A methionine near the C-terminal end of the target, a GntR family transcriptional regulator from Planctomycetota, marks the site: all three helices of the starting 63-residue minibinder touch it. The binder's first helix lies along a largely nonpolar surface formed by target helices, the second meets the target's N-terminal region, and the third sits beside the methionine. All structures and outcomes here are computational predictions, not measurements.

Target sequence, possibly one domain of the protein: MYLHLDHQSGEPIYRQIVEQIKFKIACGQLVPADRLPSIRELAGQLKVNPRTVVQAYDELQSGGLVVCKQGQGVFITDNHGAMPAGLRRKAIEDLIKRTLAETSRLGADVSEVRRIFEEVAKEMGAGK

Starting binder: SNAEDYAILLMMQYFNSVMRGASEEEAEEEARGLREFFRRNGLSPRATRAMERFIRTARELRQ

In silico complex, binder last:
Amino acid sequence: MYLHLDHQSGEPIYRQIVEQIKFKIACGQLVPADRLPSIRELAGQLKVNPRTVVQAYDELQSGGLVVCKQGQGVFITDNHGAMPAGLRRKAIEDLIKRTLAETSRLGADVSEVRRIFEEVAKEMGAGK
Amino acid sequence: SNAEDYAILLMMQYFNSVMRGASEEEAEEEARGLREFFRRNGLSPRATRAMERFIRTARELRQ
């Protein structure tokens, strides 16, 4: 599992891990009974201290989003309380801000990005 | 639908990861997750082809 960590953001790395996993659960990319990487696997993949992953997984378990099954691993629970609207809004805002930073590096202004977004959304069938 | 809306957000997440320097292995792992989301939610063949073009374009822009 790949998570994008921003070591320069000032936000603790474990919180970034928690928020990105919550986002994947909220959008259905991670579903109940899906197995998360082990602490060692994820720490190796992200190149972070295993203690950081322990802290992230402990918070997810305390929030009821995962369960640790001894000897089997860590699994997404069936307890899908809707993500609080404020947390989802912030996650989407952060995603959009990151996207606009990247498109700006490509030389696109906001009007161009909006036009392209609308074109892609139509192609995807997201026109509601 | 909500799945189509979320698909777009997940594609944006993929784009951000690739542009910020995800390795080839990391980018492929994220693309696999995106493809699984499309499969699980029954997104149309047209939407799937658009997603695959998007993935290819993002990788080409990085090169």

Every substitution is made in the binder, and each step is compared with the running best, which is initially the starting design.

Step 1, Asn16Tyr, replaces a helix 1 residue that rests against target Arg98 and Thr99 and hydrogen bonds to the Thr99 side chain and the backbones of Leu95 and Thr99. The predicted outcome for engagement of the target is a large loss. The complex cannot be modelled with confidence, so the tyrosine's contacts are unknown. Its ring is probably too bulky for a position so close to the target helix.

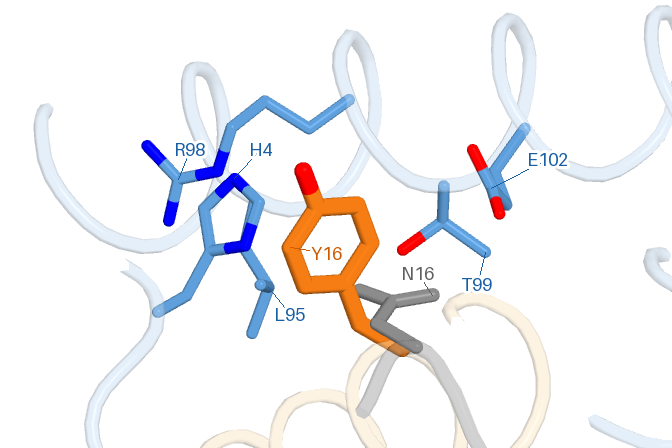
Asn16Tyr with target Leu95, Arg98 and Thr99; in the close-ups the old side chain is gray, the new one orange and the target's residues blue. Each close-up shows one of several predicted models, with close polar atoms joined by dashes; some don't hold up in repeat predictions, and the text doesn't count them.

Step 2 evaluates Ala50Val in helix 3, where alanine touches target Glu123. This binder is predicted to bind more strongly than the running best. Valine keeps that contact and also reaches target Met124, its extra methyl groups plausibly filling space beside the nonpolar methionine. Elsewhere, binder Asp5 gains a hydrogen bond to the backbone of target Gly127, and binder Leu10 meets target Phe23. Val50 is carried forward.

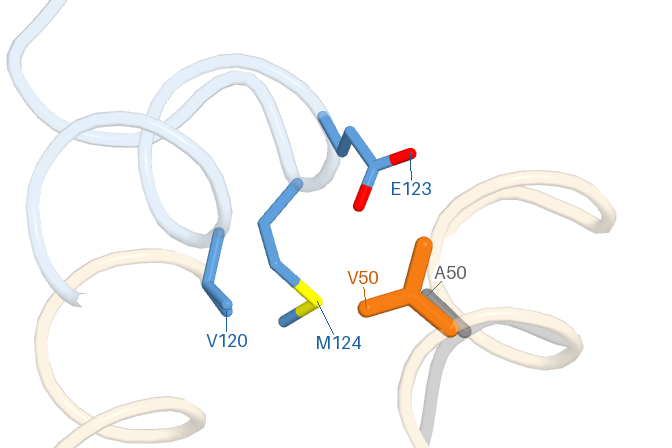
Ala50Val with target Val120, Glu123 and Met124.

Step 3, Arg46Glu, reverses the charge of a helix 3 residue that only grazes target Glu123. Judged against the running best, the variant's predicted hold is neither firmer nor looser. Glutamate makes no lasting target contact, which suggests that the position is too peripheral for its charge to matter. Arg46 stays.

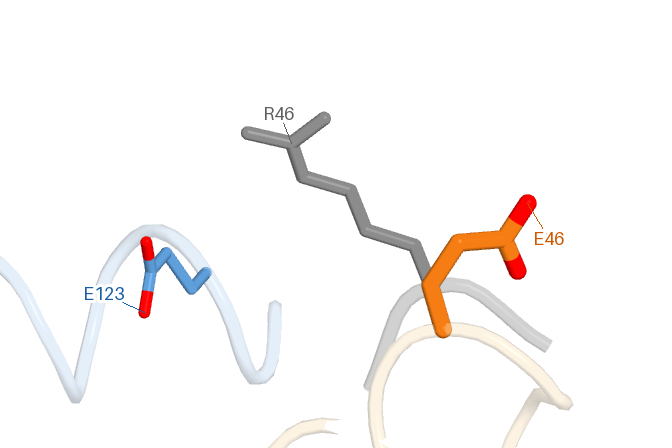
Arg46Glu with target Glu123.

Step 4, Phe15Tyr, adds a hydroxyl to a helix 1 ring seated against target Thr99, Glu102, Thr103 and Leu106. In this binder, the substitution sharply reduces predicted binding. Tyrosine retains only Glu102. Binder Leu9 and Leu10 also leave target Phe23, and binder Asn16 loses its bond to the target Leu95 backbone. The pocket probably cannot accommodate a polar group on the ring, and the misfit appears to disturb much of the helix.

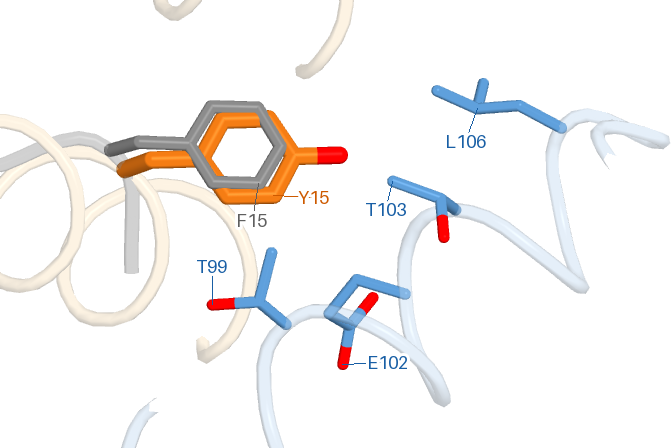
Phe15Tyr with target Thr99, Glu102, Thr103 and Leu106.

Step 5 is Arg20Thr in helix 1. The arginine lies against target His4, with a backbone hydrogen bond between them, and is near the similarly charged target Arg98. Predicted engagement is essentially unchanged. Threonine hydrogen bonds to His4 and touches both it and target Glu102, while binder Met19 reaches target Leu106. Removing the charge repulsion brings no evident benefit, perhaps because solvent already screens it. Arg20 stays.

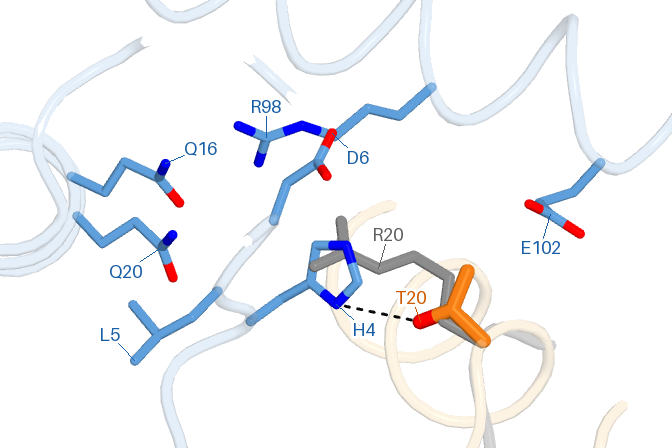
Arg20Thr with target His4, Asp6, Arg98 and Glu102.

Step 6 evaluates Glu26Asp, which shortens a helix 2 side chain resting on target Tyr2. This binder is expected to bind about as strongly as the running best. Aspartate preserves both the charge and the Tyr2 contact, so the extra length seems dispensable. Glu26 stays.

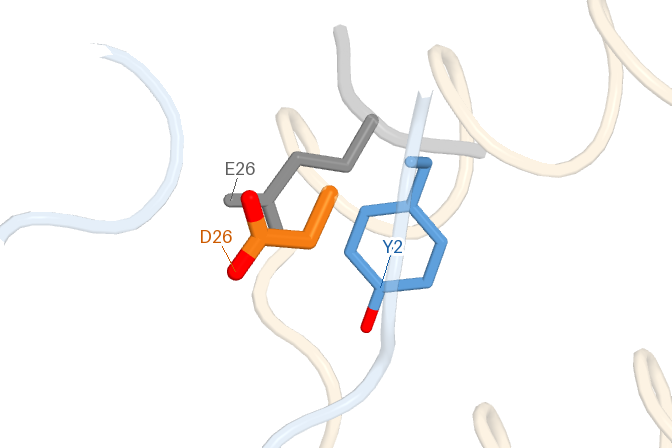
Glu26Asp with target Tyr2.

Step 7, Arg46Lys, keeps the positive charge of the residue skimming target Glu123. Against the running best, the variant's modelled hold is about the same. Lysine makes equally marginal contact, consistent with a peripheral position, and a new contact between binder Phe37 and target Gln29 brings no evident gain. The substitution is not kept.

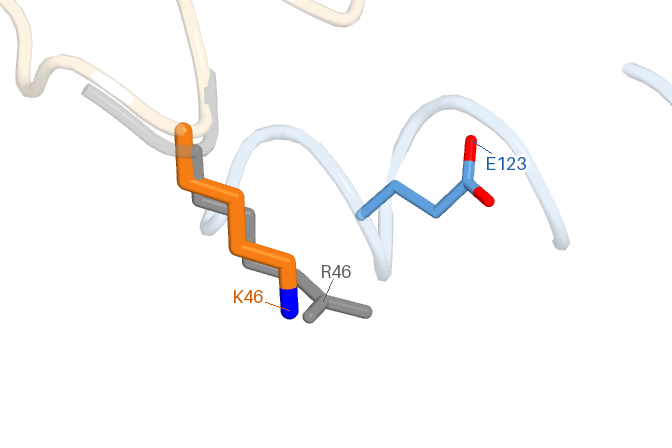
Arg46Lys with target Glu123.

Step 8, Ser17Ala, removes a hydroxyl from a helix 1 residue that brushes target Tyr2 and His4. The substitution does not appreciably alter predicted binding. Alanine settles against Tyr2, and binder Glu30 forms a salt bridge with target Lys24. The serine had no hydrogen bond to the target to lose, and either small residue appears to fit. Ser17 stays.

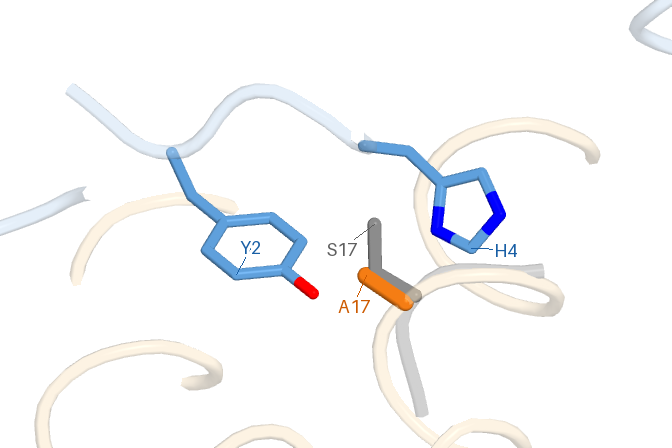
Ser17Ala with target Tyr2 and His4.

Step 9, Phe37Leu, replaces a helix 2 ring lying on target Gly28. The predicted outcome for engagement is a loss. Leucine still touches Gly28, while binder Arg20 stops packing against target His4 and binder Met19 reaches target Leu106. These contacts do not clearly explain the result. Glycine leaves its backbone exposed, and a flat ring may cover that surface better than a branched chain.

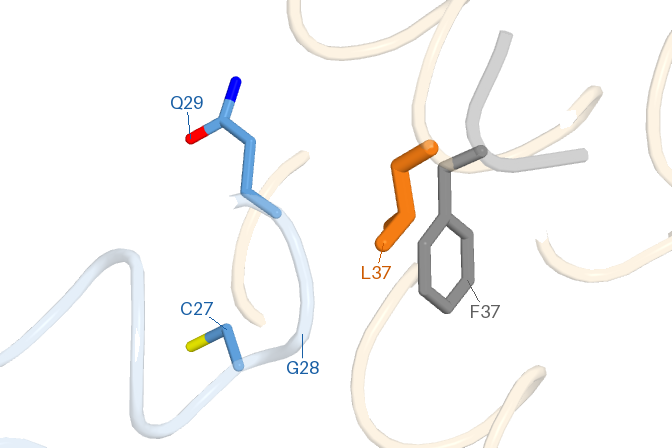
Phe37Leu with target Cys27, Gly28 and Gln29.

Step 10 evaluates Tyr6Asn near the start of helix 1, where tyrosine leans on target Cys27. This binder is predicted to bind more strongly than the running best. Asparagine keeps that contact and adds hydrogen bonds to the Cys27 backbone and to target Arg88, so a short amide seems to suit this polar spot better than a large ring. Binder Ser17 also gains contact with target Tyr2. The improvement comes despite binder Leu9 leaving target Phe23, and binder Asn16 losing its packing against target Thr99 and its bond to the Leu95 backbone. Asn6 is carried forward with Val50.

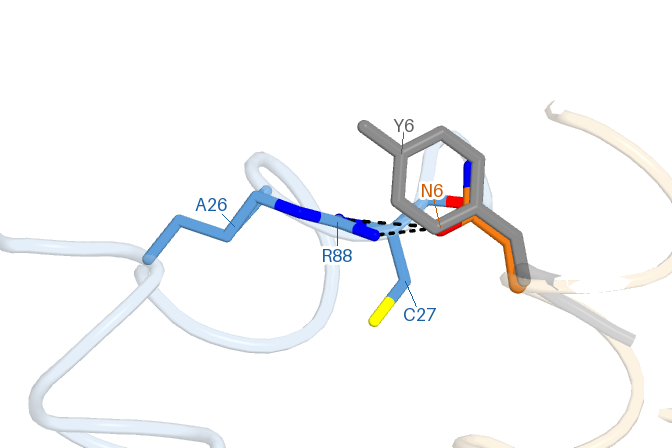
Tyr6Asn with target Ala26, Cys27 and Arg88.

Step 11 applies Phe15Tyr to this updated binder, whose phenylalanine still contacts target Thr99, Glu102, Thr103 and Leu106. Judged against the running best, the variant's predicted hold is far looser. Tyrosine keeps Thr99 and Glu102 but again loses Thr103 and Leu106. The same loss in two backgrounds suggests that the hydroxyl prevents the ring from seating against those two residues.

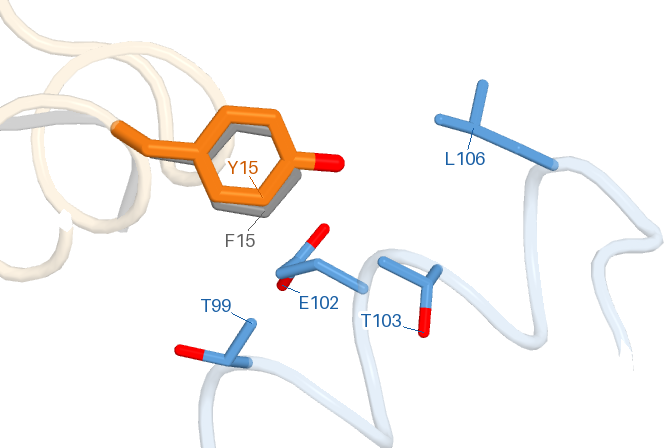
Phe15Tyr with target Thr99, Glu102, Thr103 and Leu106.

Step 12 returns to Arg46Glu, with the arginine now hydrogen bonded to the backbone of target Glu123. In this binder, the substitution leaves predicted binding much as it was. Glutamate only grazes Glu123, and binder Ser17 slips from target Tyr2. The arginine's bond evidently contributes little, perhaps because water can replace it. Arg46 stays.

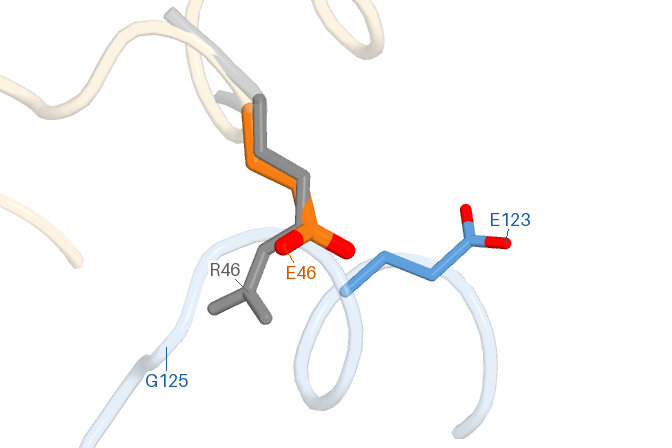
Arg46Glu with target Glu123 and Gly125.

Step 13, Asn2Arg, changes a residue at the beginning of helix 1 that has no persistent target contact. The computed outcome for engagement is no appreciable change. Arginine places a positive charge near target Arg88, binder Glu4 leaves target Gly125 and Ala126, and binder Asp5 loses its bond to target Gly127. Flexibility at the chain ends may explain why these shifts are tolerated. Asn2 stays.

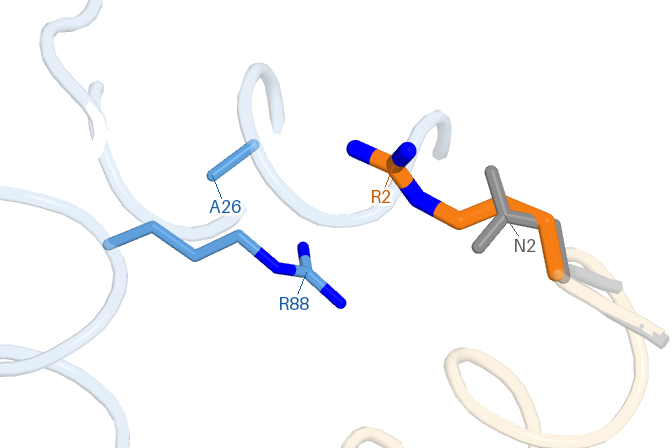
Asn2Arg with target Ala26 and Arg88.

Step 14 evaluates Phe15His, replacing the ring that sits among target Thr99, Glu102, Thr103 and Leu106. This binder is predicted to bind far more weakly than the running best. Histidine holds no stable target contact, and among other shifts binder Met12 loses target Ile96. Since a smaller polar ring fares badly, as the larger tyrosine does, the pocket appears to need the nonpolar character of phenylalanine and not merely an aromatic ring.

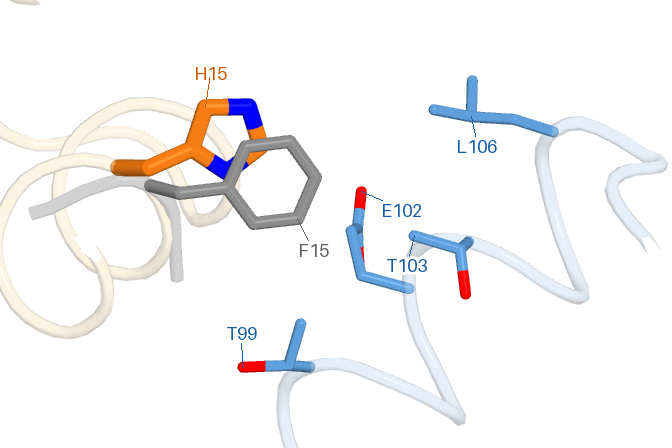
Phe15His with target Thr99, Glu102, Thr103 and Leu106.

Step 15, Asp5Gln, replaces the helix 1 residue that hydrogen bonds to the backbone of target Gly127. Against the running best, the variant's modelled hold is looser. Glutamine finds no lasting partner, and binder Ser17 leaves target Tyr2. A short, charged side chain may suit the target's tail better. The lost bond is unlikely to be the whole explanation, however, because it also disappears with Asn2Arg at no evident cost.

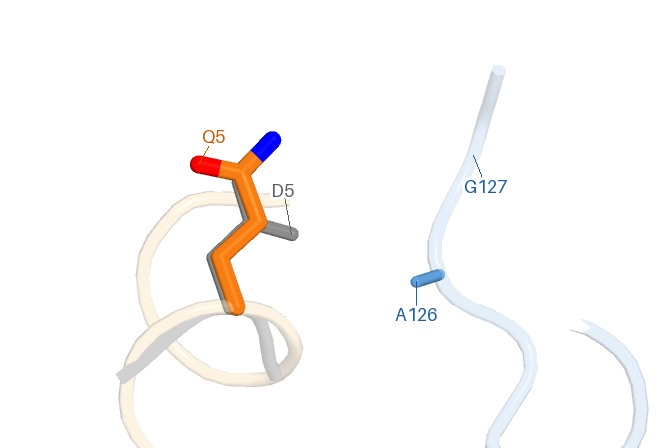
Asp5Gln with target Ala126 and Gly127.

Step 16 is Asn16Val. The asparagine now rests on target Arg98 and hydrogen bonds to both the backbone and side chain of target Thr99. In this binder, the substitution boosts predicted binding. Valine gives up those bonds and nestles against Arg98 and Thr99, while binder Arg20 lies near Arg98 and binder Ser17 loses target Tyr2. A compact nonpolar side chain probably matches the threonine methyl and the arginine's hydrocarbon stem without the cost of stripping water from an amide. This suggests that bulk, more than lost hydrogen bonds, was the difficulty with tyrosine here. Val16 is carried forward with Asn6 and Val50.

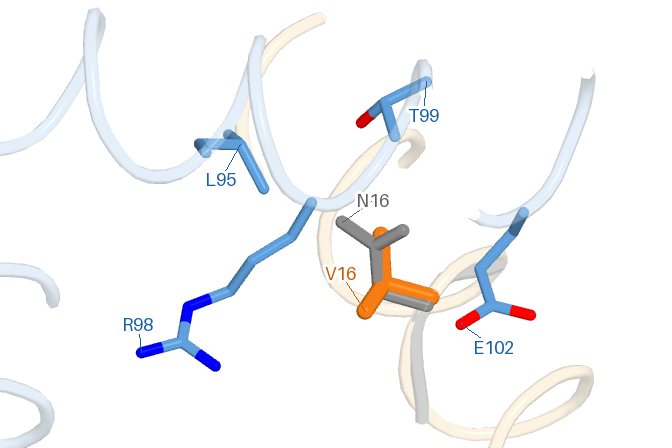
Asn16Val with target Leu95, Arg98, Thr99 and Glu102.

Step 17, Arg40Lys, alters a helix 2 residue that forms a salt bridge with target Asp34. Predicted engagement shows no real change. Lysine makes no sustained target contact, while binder Gln13 gains a hydrogen bond to target Arg98. Either the salt bridge is worth little or the new bond offsets it. Arg40 stays.

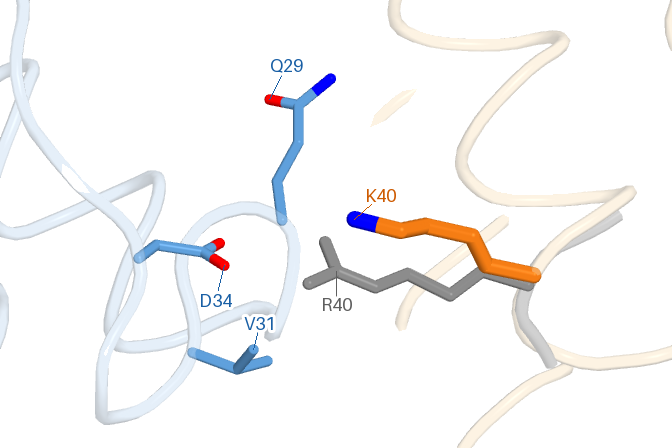
Arg40Lys with target Gln29, Val31 and Asp34.

Step 18 evaluates Arg46Lys in the current background, where arginine makes only glancing contact with target Glu123. This binder is expected to bind about as strongly as the running best. Lysine is just as marginal, again pointing to a position that adds little to the interface. The substitution is not kept.

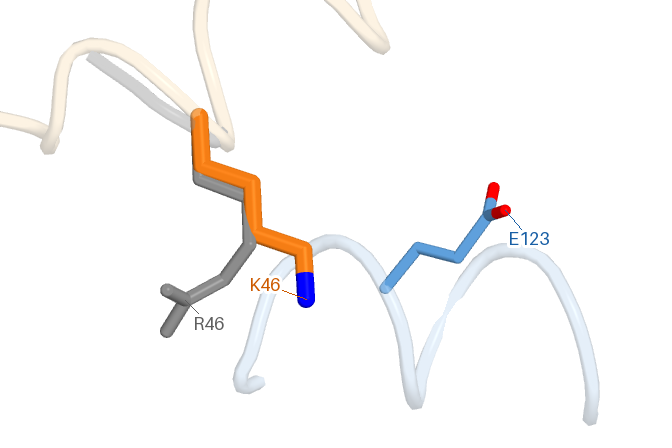
Arg46Lys with target Glu123.

Step 19, Gln13Asn, shortens a helix 1 side chain lying against target Phe23. Judged against the running best, the variant's predicted hold is neither firmer nor looser. Asparagine preserves the contact, so either amide appears to serve. New contacts from binder Arg20, Ala22 and Glu30 to target His4, Tyr2 and Lys24, respectively, bring no net gain. Gln13 stays.

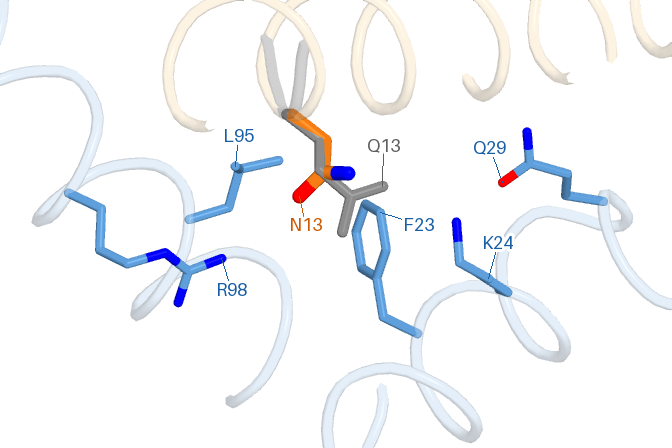
Gln13Asn with target Phe23, Lys24, Leu95 and Arg98.

The best design overall is that of step 16, which carries Tyr6Asn, Asn16Val and Ala50Val. It is predicted to bind far more strongly than the starting design, and its interface is modelled with confidence.

Final binder: SNAEDNAILLMMQYFVSVMRGASEEEAEEEARGLREFFRRNGLSPRATRVMERFIRTARELRQ

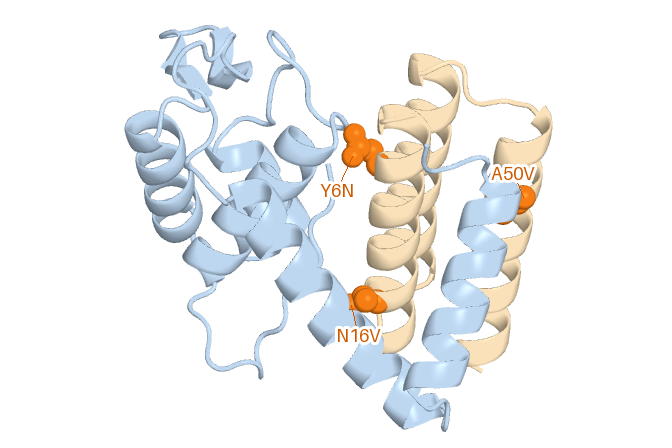
The final complex, with the target in pale blue, the binder in pale orange and the side chains that differ from the start as orange spheres.

For this target, the predictions favor a closely fitted nonpolar face on binder helix 1. It needs phenylalanine at position 15, against target Thr99, Glu102, Thr103 and Leu106, and a compact hydrophobic residue such as valine at 16, against target Arg98 and Thr99. Binder Ile8, Leu9 and Met12 extend this face over target Ile92, Leu95, Ile96 and Phe117, although their importance is inferred from contacts alone. Target Met124 is surrounded by binder Ile8, Met11, Phe38, Ala47 and position 50, where valine is favored over alanine.

Around this core, the predictions favor a short amide at binder position 6 to hydrogen bond with target Cys27 and Arg88, aspartate at 5 beside the target's tail, and an aromatic ring at 37 over target Gly28. Binder positions 2, 13, 17, 20, 26, 40 and 46 tolerate the substitutions tried, and adjusting their charge or length yields no predicted gain. The changes to avoid are polar rings at 15, a bulky ring at 16 and, less severely, glutamine at 5 or leucine at 37.